# Shaping a minibinder for a phosphopantetheine-binding protein

The target was a phosphopantetheine-binding protein from Actinomycetes, possibly a single domain of it: MEAYPVAGVSWERFAEVLEPYMSRLTGGISRQTELEAAGLDSLSLVELVVVIETEWDVELPLDALNWDTFATAGTLFDAVTGVVARAK

The starting binder had 93 residues: MRRRRRERYRRLYAEFMEKAKDILKKILRYEERYGEGGRDAQILRDLMRDAGYLLHRLREALDLPDEEFERAYRDFMDALEDIEEAVDELIDQ

The two are predicted to dock like this:
């Protein structure tokens, strides 16, 4: 089954985008997954921003580029979803 | 925390993010085309990691005494300068 974007972002595709950066994660990615604990650091955060912006053809606002937004996969997903929805 | 510190931090953060994203896009395109980055790409990644860490430390210093904030600011500016020099030597040749 293909993942279809809702407001331009599907959770399934979002999780696939995060997966390469979750070097410490031993299970699946969930909304509760703490990204830094799962292996995201300052450089991979920048890389992830670039990948997200390329994947969904958006620019994340400066206000969103912080560790509060990147606290969990859920907080990041909600931020990305909101940005993509407004861009459309 | 002073309003000027917060504004200085925000400006530096935006500048770093734009520069890092541009550099990373170039590295990623090279790695996609040729299979992996060279030694130069790794040098740039390491320098950007160091600068990103120092920028995070600068954010933490927003609420610290002036001495601590100015030290964090100087460390980050030095790291940013190192990135610019490396880009000039490794990418723009």
């Amino acid at each position: 089954m293909e993942a279809y974007p809702v407001a331009g972002v599907s959770w399934e595709r979002f999780a696939e985008v995060l997966e390469p950066y979750m070097s410490r994660l031993t299970g699946g990615i969930s909304r509760q997954t703490e990204l830094e604990a799962a292996g995201l650091d300052s450089l991979s955060l920048v890389e992830l921003v670039v990948v997200i912006e390329t994947e969904w053809d958006v620019e994340l606002p400066l206000d969103a580029l912080n560790w509060d937004t990147f606290a969990t996969a859920g907080t990041l997903f909600d931020a990305v979803t909101g940005v993509v929805a407004r861009a459309k | 925390m002073r309003r000027r510190r917060r504004e200085r931090y925000r400006r530096l953060y935006a500048e770093f993010m734009e520069k890092a994203k541009d550099i990373l896009k170039k590295i990623l395109r090279y790695e996609e085309r040729y299979g992996e980055g060279g030694r130069d790409a790794q040098i740039l990644r390491d320098l950007m990691r160091d600068a990103g860490y120092l920028l995070h430390r600068l954010r933490e210093a927003l609420d610290l005494p002036d001495e601590e904030f100015e030290r964090a600011y100087r460390d980050f500016m030095d790291a940013l300068e190192d990135i610019e020099e490396a880009v000039d030597e490794l990418i723009d040749q």

The site comprised the target's helix around Leu43, Val46, Glu47, Val50 and Glu53, and a neighbouring stretch from Glu59 to Phe70. The binder faced it with its first two helices. All structures and binding outcomes here were computational predictions rather than experimental measurements. Each step was compared with the parent, the best design up to then.

## 1. K21F/M48L/Y53L

The binder's Lys21 lay against the target's Val50 and formed a salt bridge with Glu53. Binder residues Met48 and Tyr53 grazed the target's Leu43 and Ser42, respectively.

These changes were expected to lower affinity, and the parent stayed. No reliable pose emerged, though phenylalanine could not have kept the salt bridge.

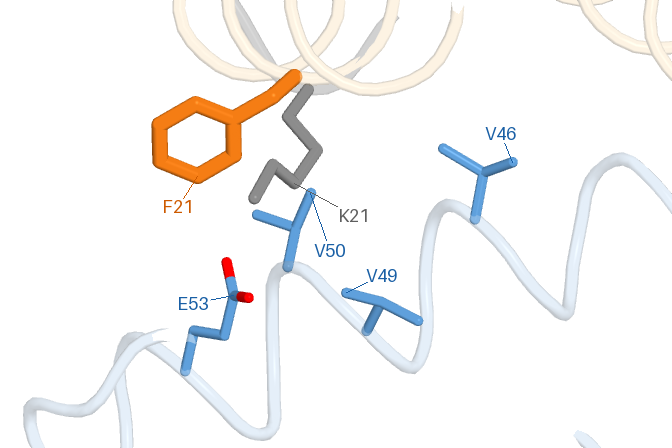
K21F overlaid on the parent's pose near target Val50 and Glu53, with the old side chain gray, the new one orange and target residues blue. Throughout, dashed lines are the polar contacts of just the one model drawn; only those that persist from model to model count as bonds in the text.

## 2. K21F/R59M

The same lysine was replaced along with the binder's Arg59, which had no steady target contact.

In the model, this variant plausibly bound worse. Its placement was again uncertain, and the shared loss of Lys21 was the natural suspect.

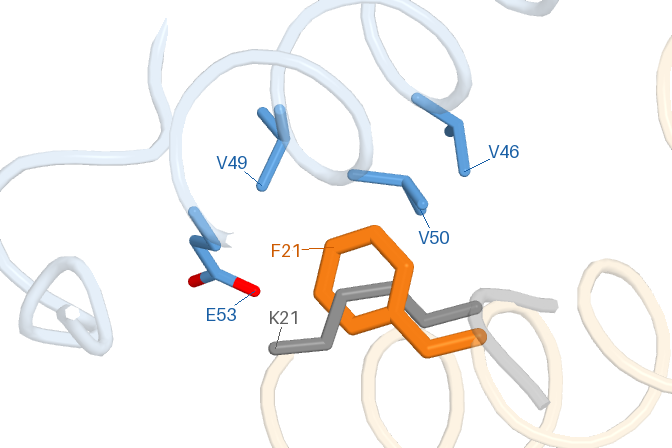
K21F overlaid on the parent's pose near target Val46, Val49, Val50 and Glu53.

## 3. M17S/R49I/G52M

The binder's Met17 rested on the target's Val46 and Leu65, Arg49 on its Leu43, and Gly52 just reached its Ser42.

The prediction flagged a possible affinity loss, with no dependable pose. Serine may have been too small and polar to cover that greasy patch.

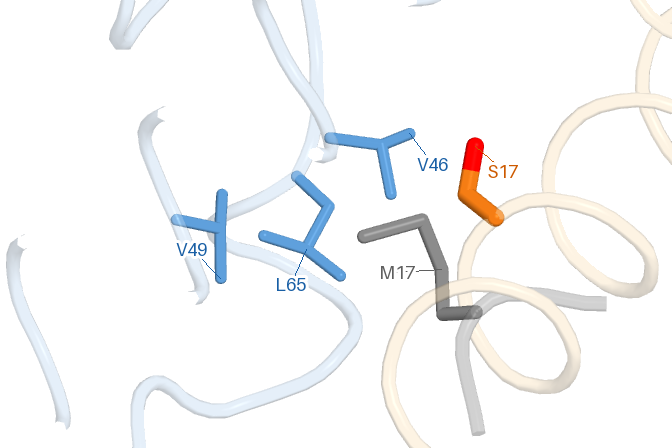
M17S with target Val46, Val49 and Leu65.

## 4. R10A/L24P

The binder's Arg10 had no lasting contact, while Leu24 met the target's Leu43, Val46 and Glu47.

The pair was expected to weaken binding, and the complex could not be placed with confidence. Proline, lacking a backbone NH, probably disrupted the first helix.

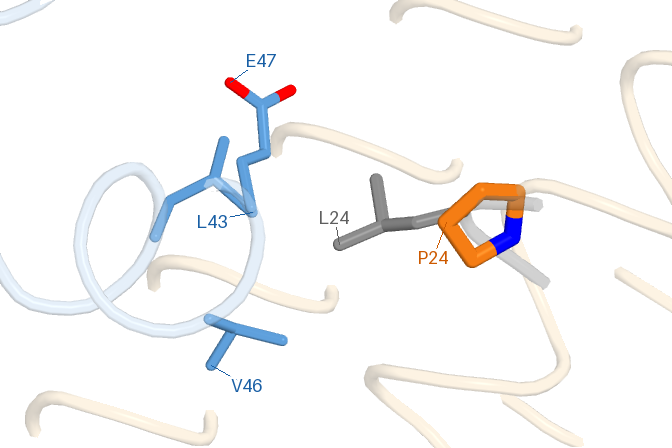
L24P overlaid on the parent's pose near target Leu43, Val46 and Glu47.

## 5. Y13F/L24V

The binder's Tyr13 touched the target's Leu65 and hydrogen-bonded to its backbone. Leu24 still sat over target Leu43, Val46 and Glu47.

With these changes, the binder was predicted to bind far better, and it became the parent. Phe13 reached the target's Leu45, Leu65, Asn66 and Trp67, and Val24 its Val46, Glu47 and Val50. The binder's Phe16, Met17 and Arg59 also gained contacts. The helix seemed to sit better, though neither change could be credited alone.

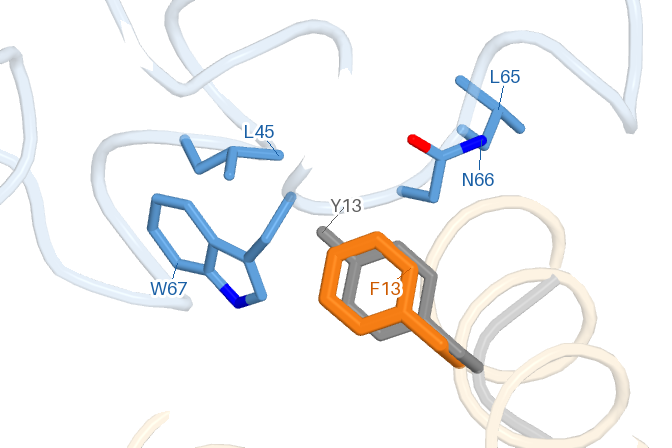
Y13F, with the old binder overlaid on the new pose, near target Leu45, Leu65, Asn66 and Trp67.

## 6. K21F/L28F

The binder's Lys21 now lay along the target's Val49 and Val50, still paired with Glu53. Leu28 brushed target Val50.

A large affinity loss was predicted, and no trustworthy pose remained. Lysine likely suited this spot because its carbon chain could cover the valines while its charge met the glutamate.

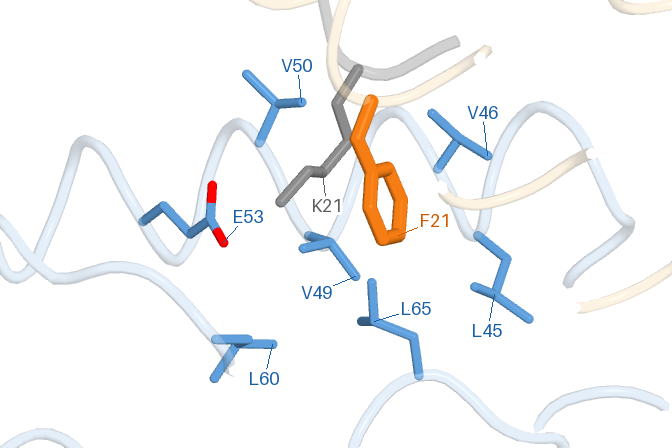
K21F with target Val49, Val50 and Glu53.

## 7. F13W/E18D

The binder's Phe13 contacted the target's Leu45, Leu65, Asn66 and Trp67, and Glu18 leaned on its Leu62.

These changes were expected to reduce affinity. Trp13 hydrogen-bonded to the target's Leu65 backbone but lost Leu45 and Trp67, and the shorter Asp18 held no steady contact. The bigger ring perhaps fitted less well.

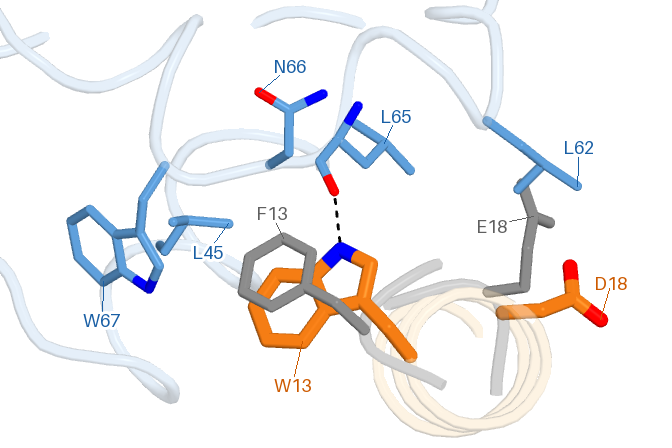
F13W/E18D with target Leu62, Leu65, Asn66 and Trp67.

## 8. M17L/L28I

The binder's Met17 spanned the target's Leu45, Val46, Val49 and Leu65, while Leu28 skimmed Val50.

This variant was modelled as binding far worse. Leu17 lost target Val49, and Ile28 still only skimmed Val50. Leucine's shorter reach may have mattered, but the contacts hardly explained so large a drop.

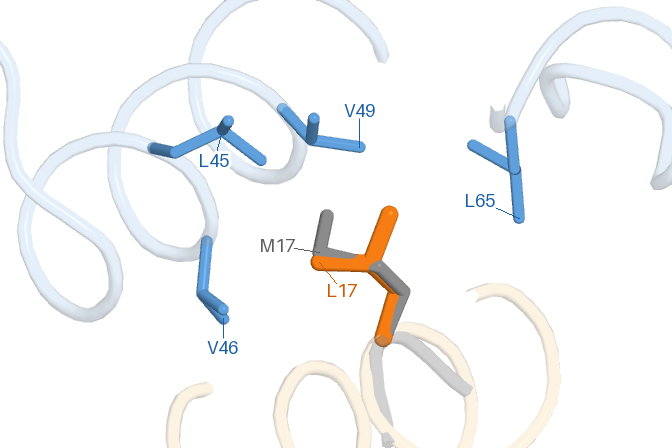
M17L with target Leu45, Val46, Val49 and Leu65.

## 9. F13L/V24I

The binder's Phe13 covered the target's Leu45 and Leu65 through Trp67, and Val24 its Val46, Glu47 and Val50.

The calculation pointed to an affinity loss. Leu13 only grazed target Leu65, and Ile24 lost Val46. Hydrophobicity alone apparently could not substitute for shape.

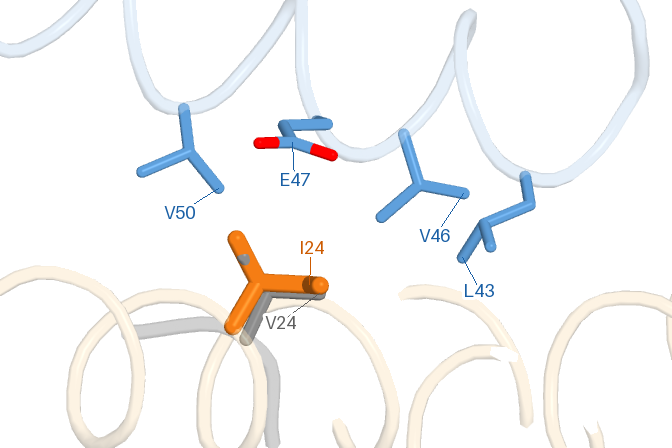
V24I with target Val46, Glu47 and Val50.

## 10. R10K/E18Q

The binder's Arg10 lightly touched the target's Asn66, and Glu18 rested on its Leu62.

The pair was expected to raise affinity and was carried forward. Lys10 made no steady contact, and Gln18 brushed target Glu59, Leu62 and Leu65. The binder's Phe13 and Met17 both gained target Phe70. Removing a negative charge near Glu59 may have helped.

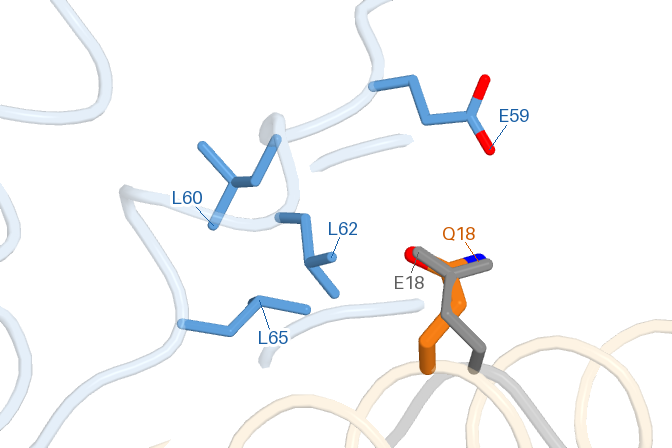
E18Q with target Glu59, Leu62 and Leu65.

## 11. M17N/K21R

The binder's Met17 sat among the target's Leu45, Val46, Leu65 and Phe70. Lys21 retained target Val49, Val50 and Glu53.

By prediction, this binder bound far worse and had no convincing pose. Arginine preserved the charge, so suspicion fell more on burying a polar asparagine among hydrophobic residues.

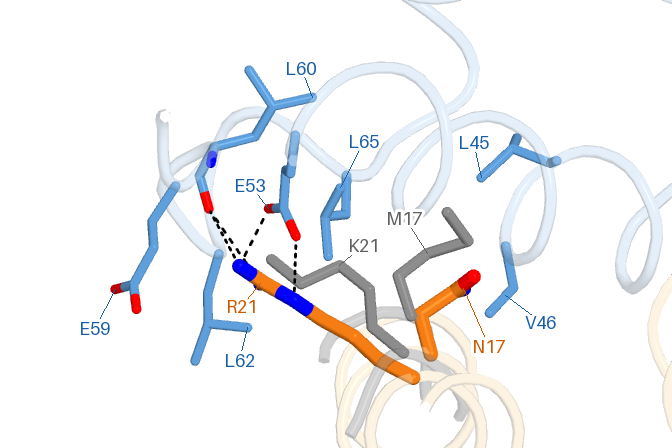
M17N/K21R with target Leu45, Val46, Glu53 and Leu65.

## 12. A14F/F16H

The binder's Ala14 lay against the target's Leu62, and Phe16 had slight contact with its Ser42 and Val46.

The model flagged a large affinity loss and left the pose unresolved. A ring at position 14 may have crowded the target's surface.

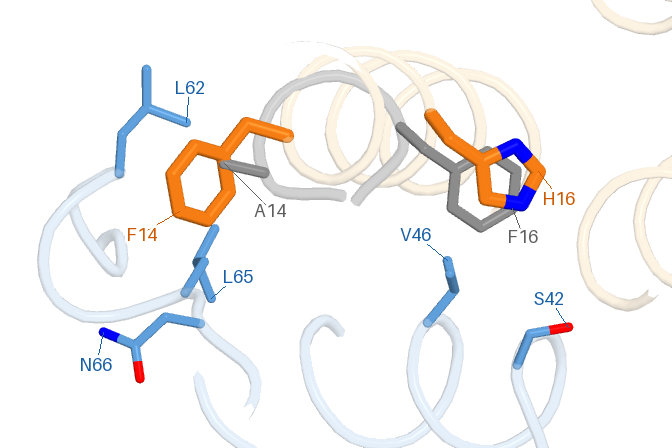
A14F/F16H with target Ser42, Val46, Leu62 and Leu65.

## 13. Y9A/I83L

The binder's Tyr9 touched and hydrogen-bonded to the target's Trp67. Ile83, in the third helix, had no steady contact.

These changes were expected to strengthen binding, giving a new parent. Ala9 still touched target Trp67, without the hydrogen bond, and Leu83 stayed out of the interface. The contacts did not explain the gain.

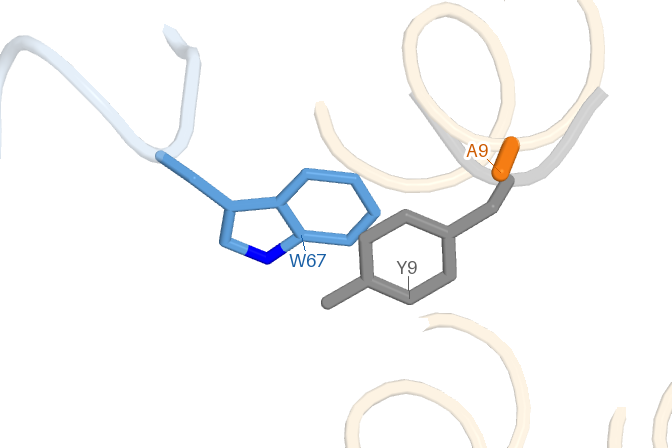
Y9A with target Trp67.

## 14. V24N/G52L

The binder's Val24 nestled among the target's Val46, Glu47 and Val50, and Gly52 lay just beside its Ser42.

Here the modelled binding was far worse. Asn24 only grazed target Val46 and Glu47, Leu52 pressed on Ser42, and the binder's Lys25 and Arg45 lost their salt bridges. Polarity at 24 or bulk at 52 could have unseated the helices.

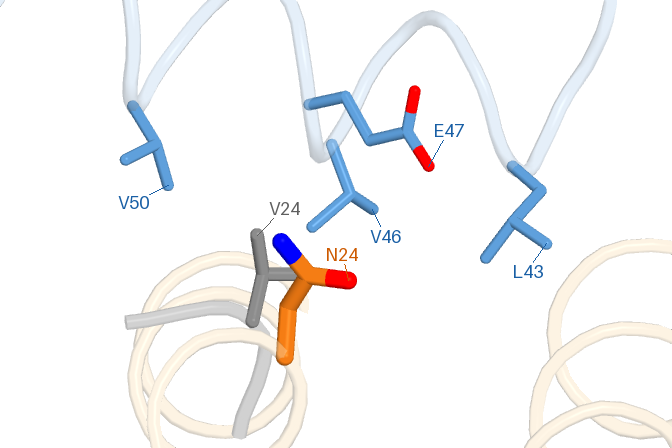
V24N with target Val46, Glu47 and Val50.

## 15. F13Y/K25R/L28N

The binder's Phe13 met the target's Leu65, Asn66, Trp67 and Phe70. Lys25 touched target Val50 and paired with Glu53, while Leu28 brushed Val50.

The prediction indicated an affinity gain, and all three changes were kept. Tyr13 held the same contacts, and Asn28 stayed marginal. Arg25 bridged both target Glu53 and Glu59, a plausible benefit of its broader charged group. Tyrosine's return suggested that its hydroxyl was no liability here.

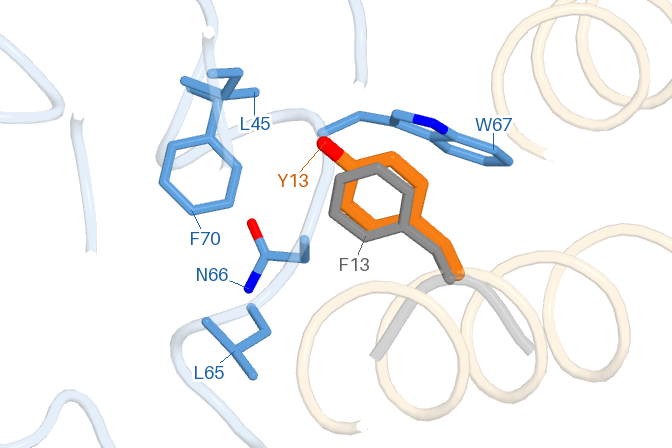
F13Y with target Leu65, Asn66, Trp67 and Phe70.

## 16. G52Y/R59M

The binder's Gly52 now formed a backbone hydrogen bond with the target's Ser42, and Arg59 lay against its Trp67.

The pair was expected to lower affinity. Tyr52 touched target Ser42 and Val46 but lost that bond. Met59 kept target Trp67, while the binder's Ala9 and Leu62 lost it. Glycine probably permitted a closer approach.

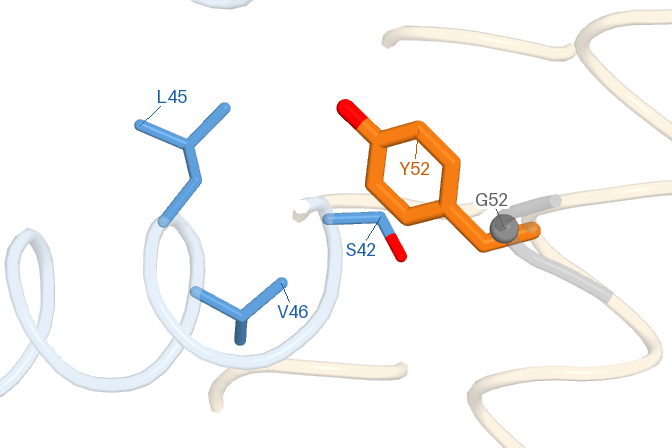
G52Y with target Ser42, Leu45 and Val46.

## 17. M17F/D75E

The binder's Met17 contacted the target's Leu45, Val46, Leu65 and Phe70. Asp75 had no steady partner.

This variant plausibly bound about the same in the model, so the parent stayed. Phe17 added target Val49, and Glu75 remained uninvolved. Contacts lost by the binder's Ala14, Lys21 and Leu62 may have offset the ring's extra reach.

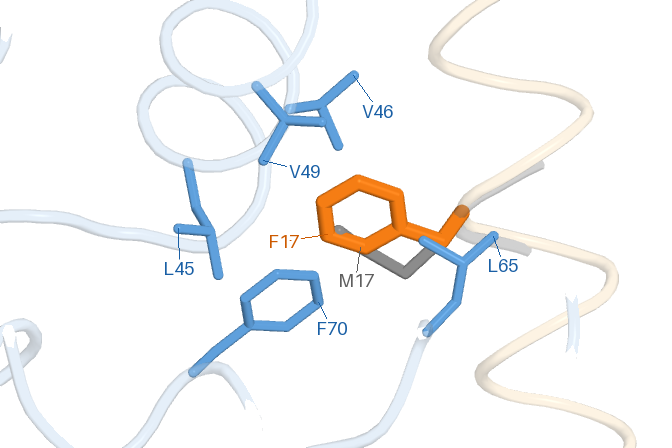
M17F with target Leu45, Val46, Val49, Leu65 and Phe70.

## 18. Y30L/F76E

Neither the binder's Tyr30 nor its Phe76 made steady contact with the target.

A large affinity loss was flagged by the calculation. The replacements also stayed clear, yet the binder's Tyr13 lost target Leu65 and Phe70. Swapping an aromatic residue for a charge may have disturbed the binder's own helix packing.

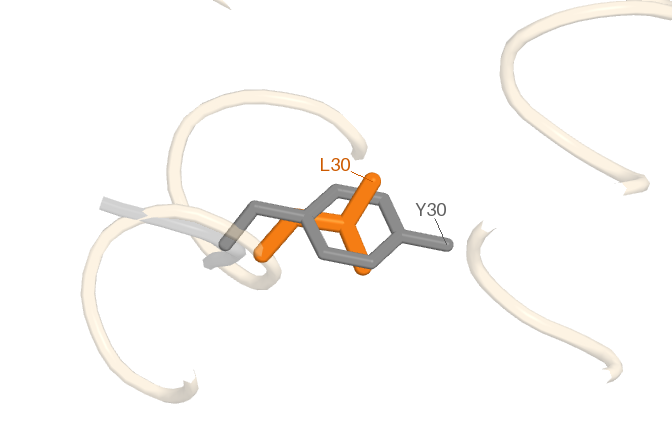
Y30L, with no target residue close enough to draw.

## 19. Y13Q/A14M

The binder's Tyr13 covered the target's Leu65, Asn66, Trp67 and Phe70, with Ala14 also against Leu65.

These changes were expected to weaken binding and were not kept. Gln13 hydrogen-bonded to target Trp67 but lost Leu65 and Phe70. Met14 spread over target Leu62, Asp63, Leu65 and Asn66. The added contacts apparently did not compensate for the missing ring.

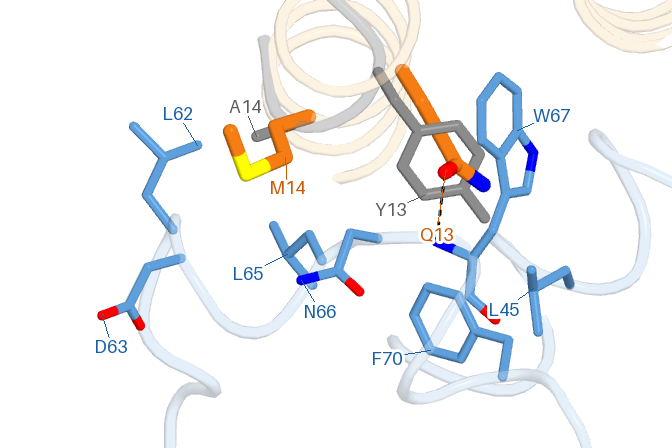
Y13Q/A14M with target Leu62, Leu65, Asn66, Trp67 and Phe70.

## The resulting design

The best design came from step 15 and carried Y9A/R10K/E18Q/L24V/K25R/L28N/I83L, with position 13 back at tyrosine. It had a confidently modelled interface and was predicted to bind far better than the start.

Its sequence was: MRRRRRERAKRLYAEFMQKAKDIVRKINRYEERYGEGGRDAQILRDLMRDAGYLLHRLREALDLPDEEFERAYRDFMDALEDLEEAVDELIDQ

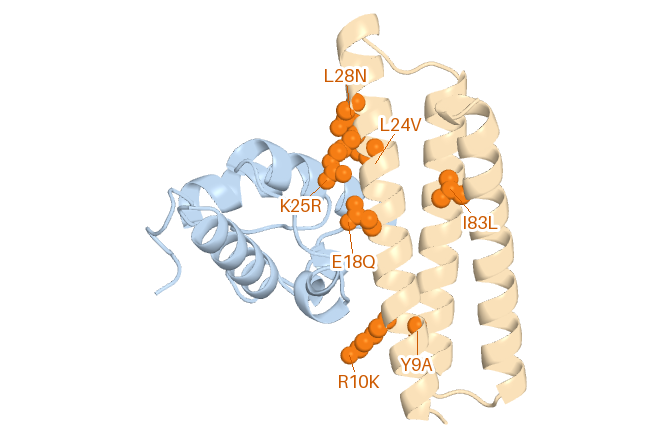
The final complex, with the target pale blue, the binder pale orange and side chains differing from the start as orange spheres.

## What this target wanted

The predictions favored hydrophobic side chains along the binder's first helix: phenylalanine or tyrosine at 13 by the target's Leu65, Trp67 and Phe70, methionine or phenylalanine at 17 over its Leu45 and Val46, and valine at 24 by its Val46 and Val50. Alongside them, they favored positive charges facing the target's acids: Lys21 at Glu53, Arg25 at Glu53 and Glu59, and, from the second helix, Arg45 at Glu47 and Arg49 at Asp41.

Since changes always came in groups, the cautions were inferences. The predictions favored keeping binder positions 14 and 52 small, and avoiding polar residues at 17 and 24, proline in the first helix and phenylalanine at 21. They also favored preserving aromatic residues such as Tyr30 and Phe76, which may have supported the binder's fold.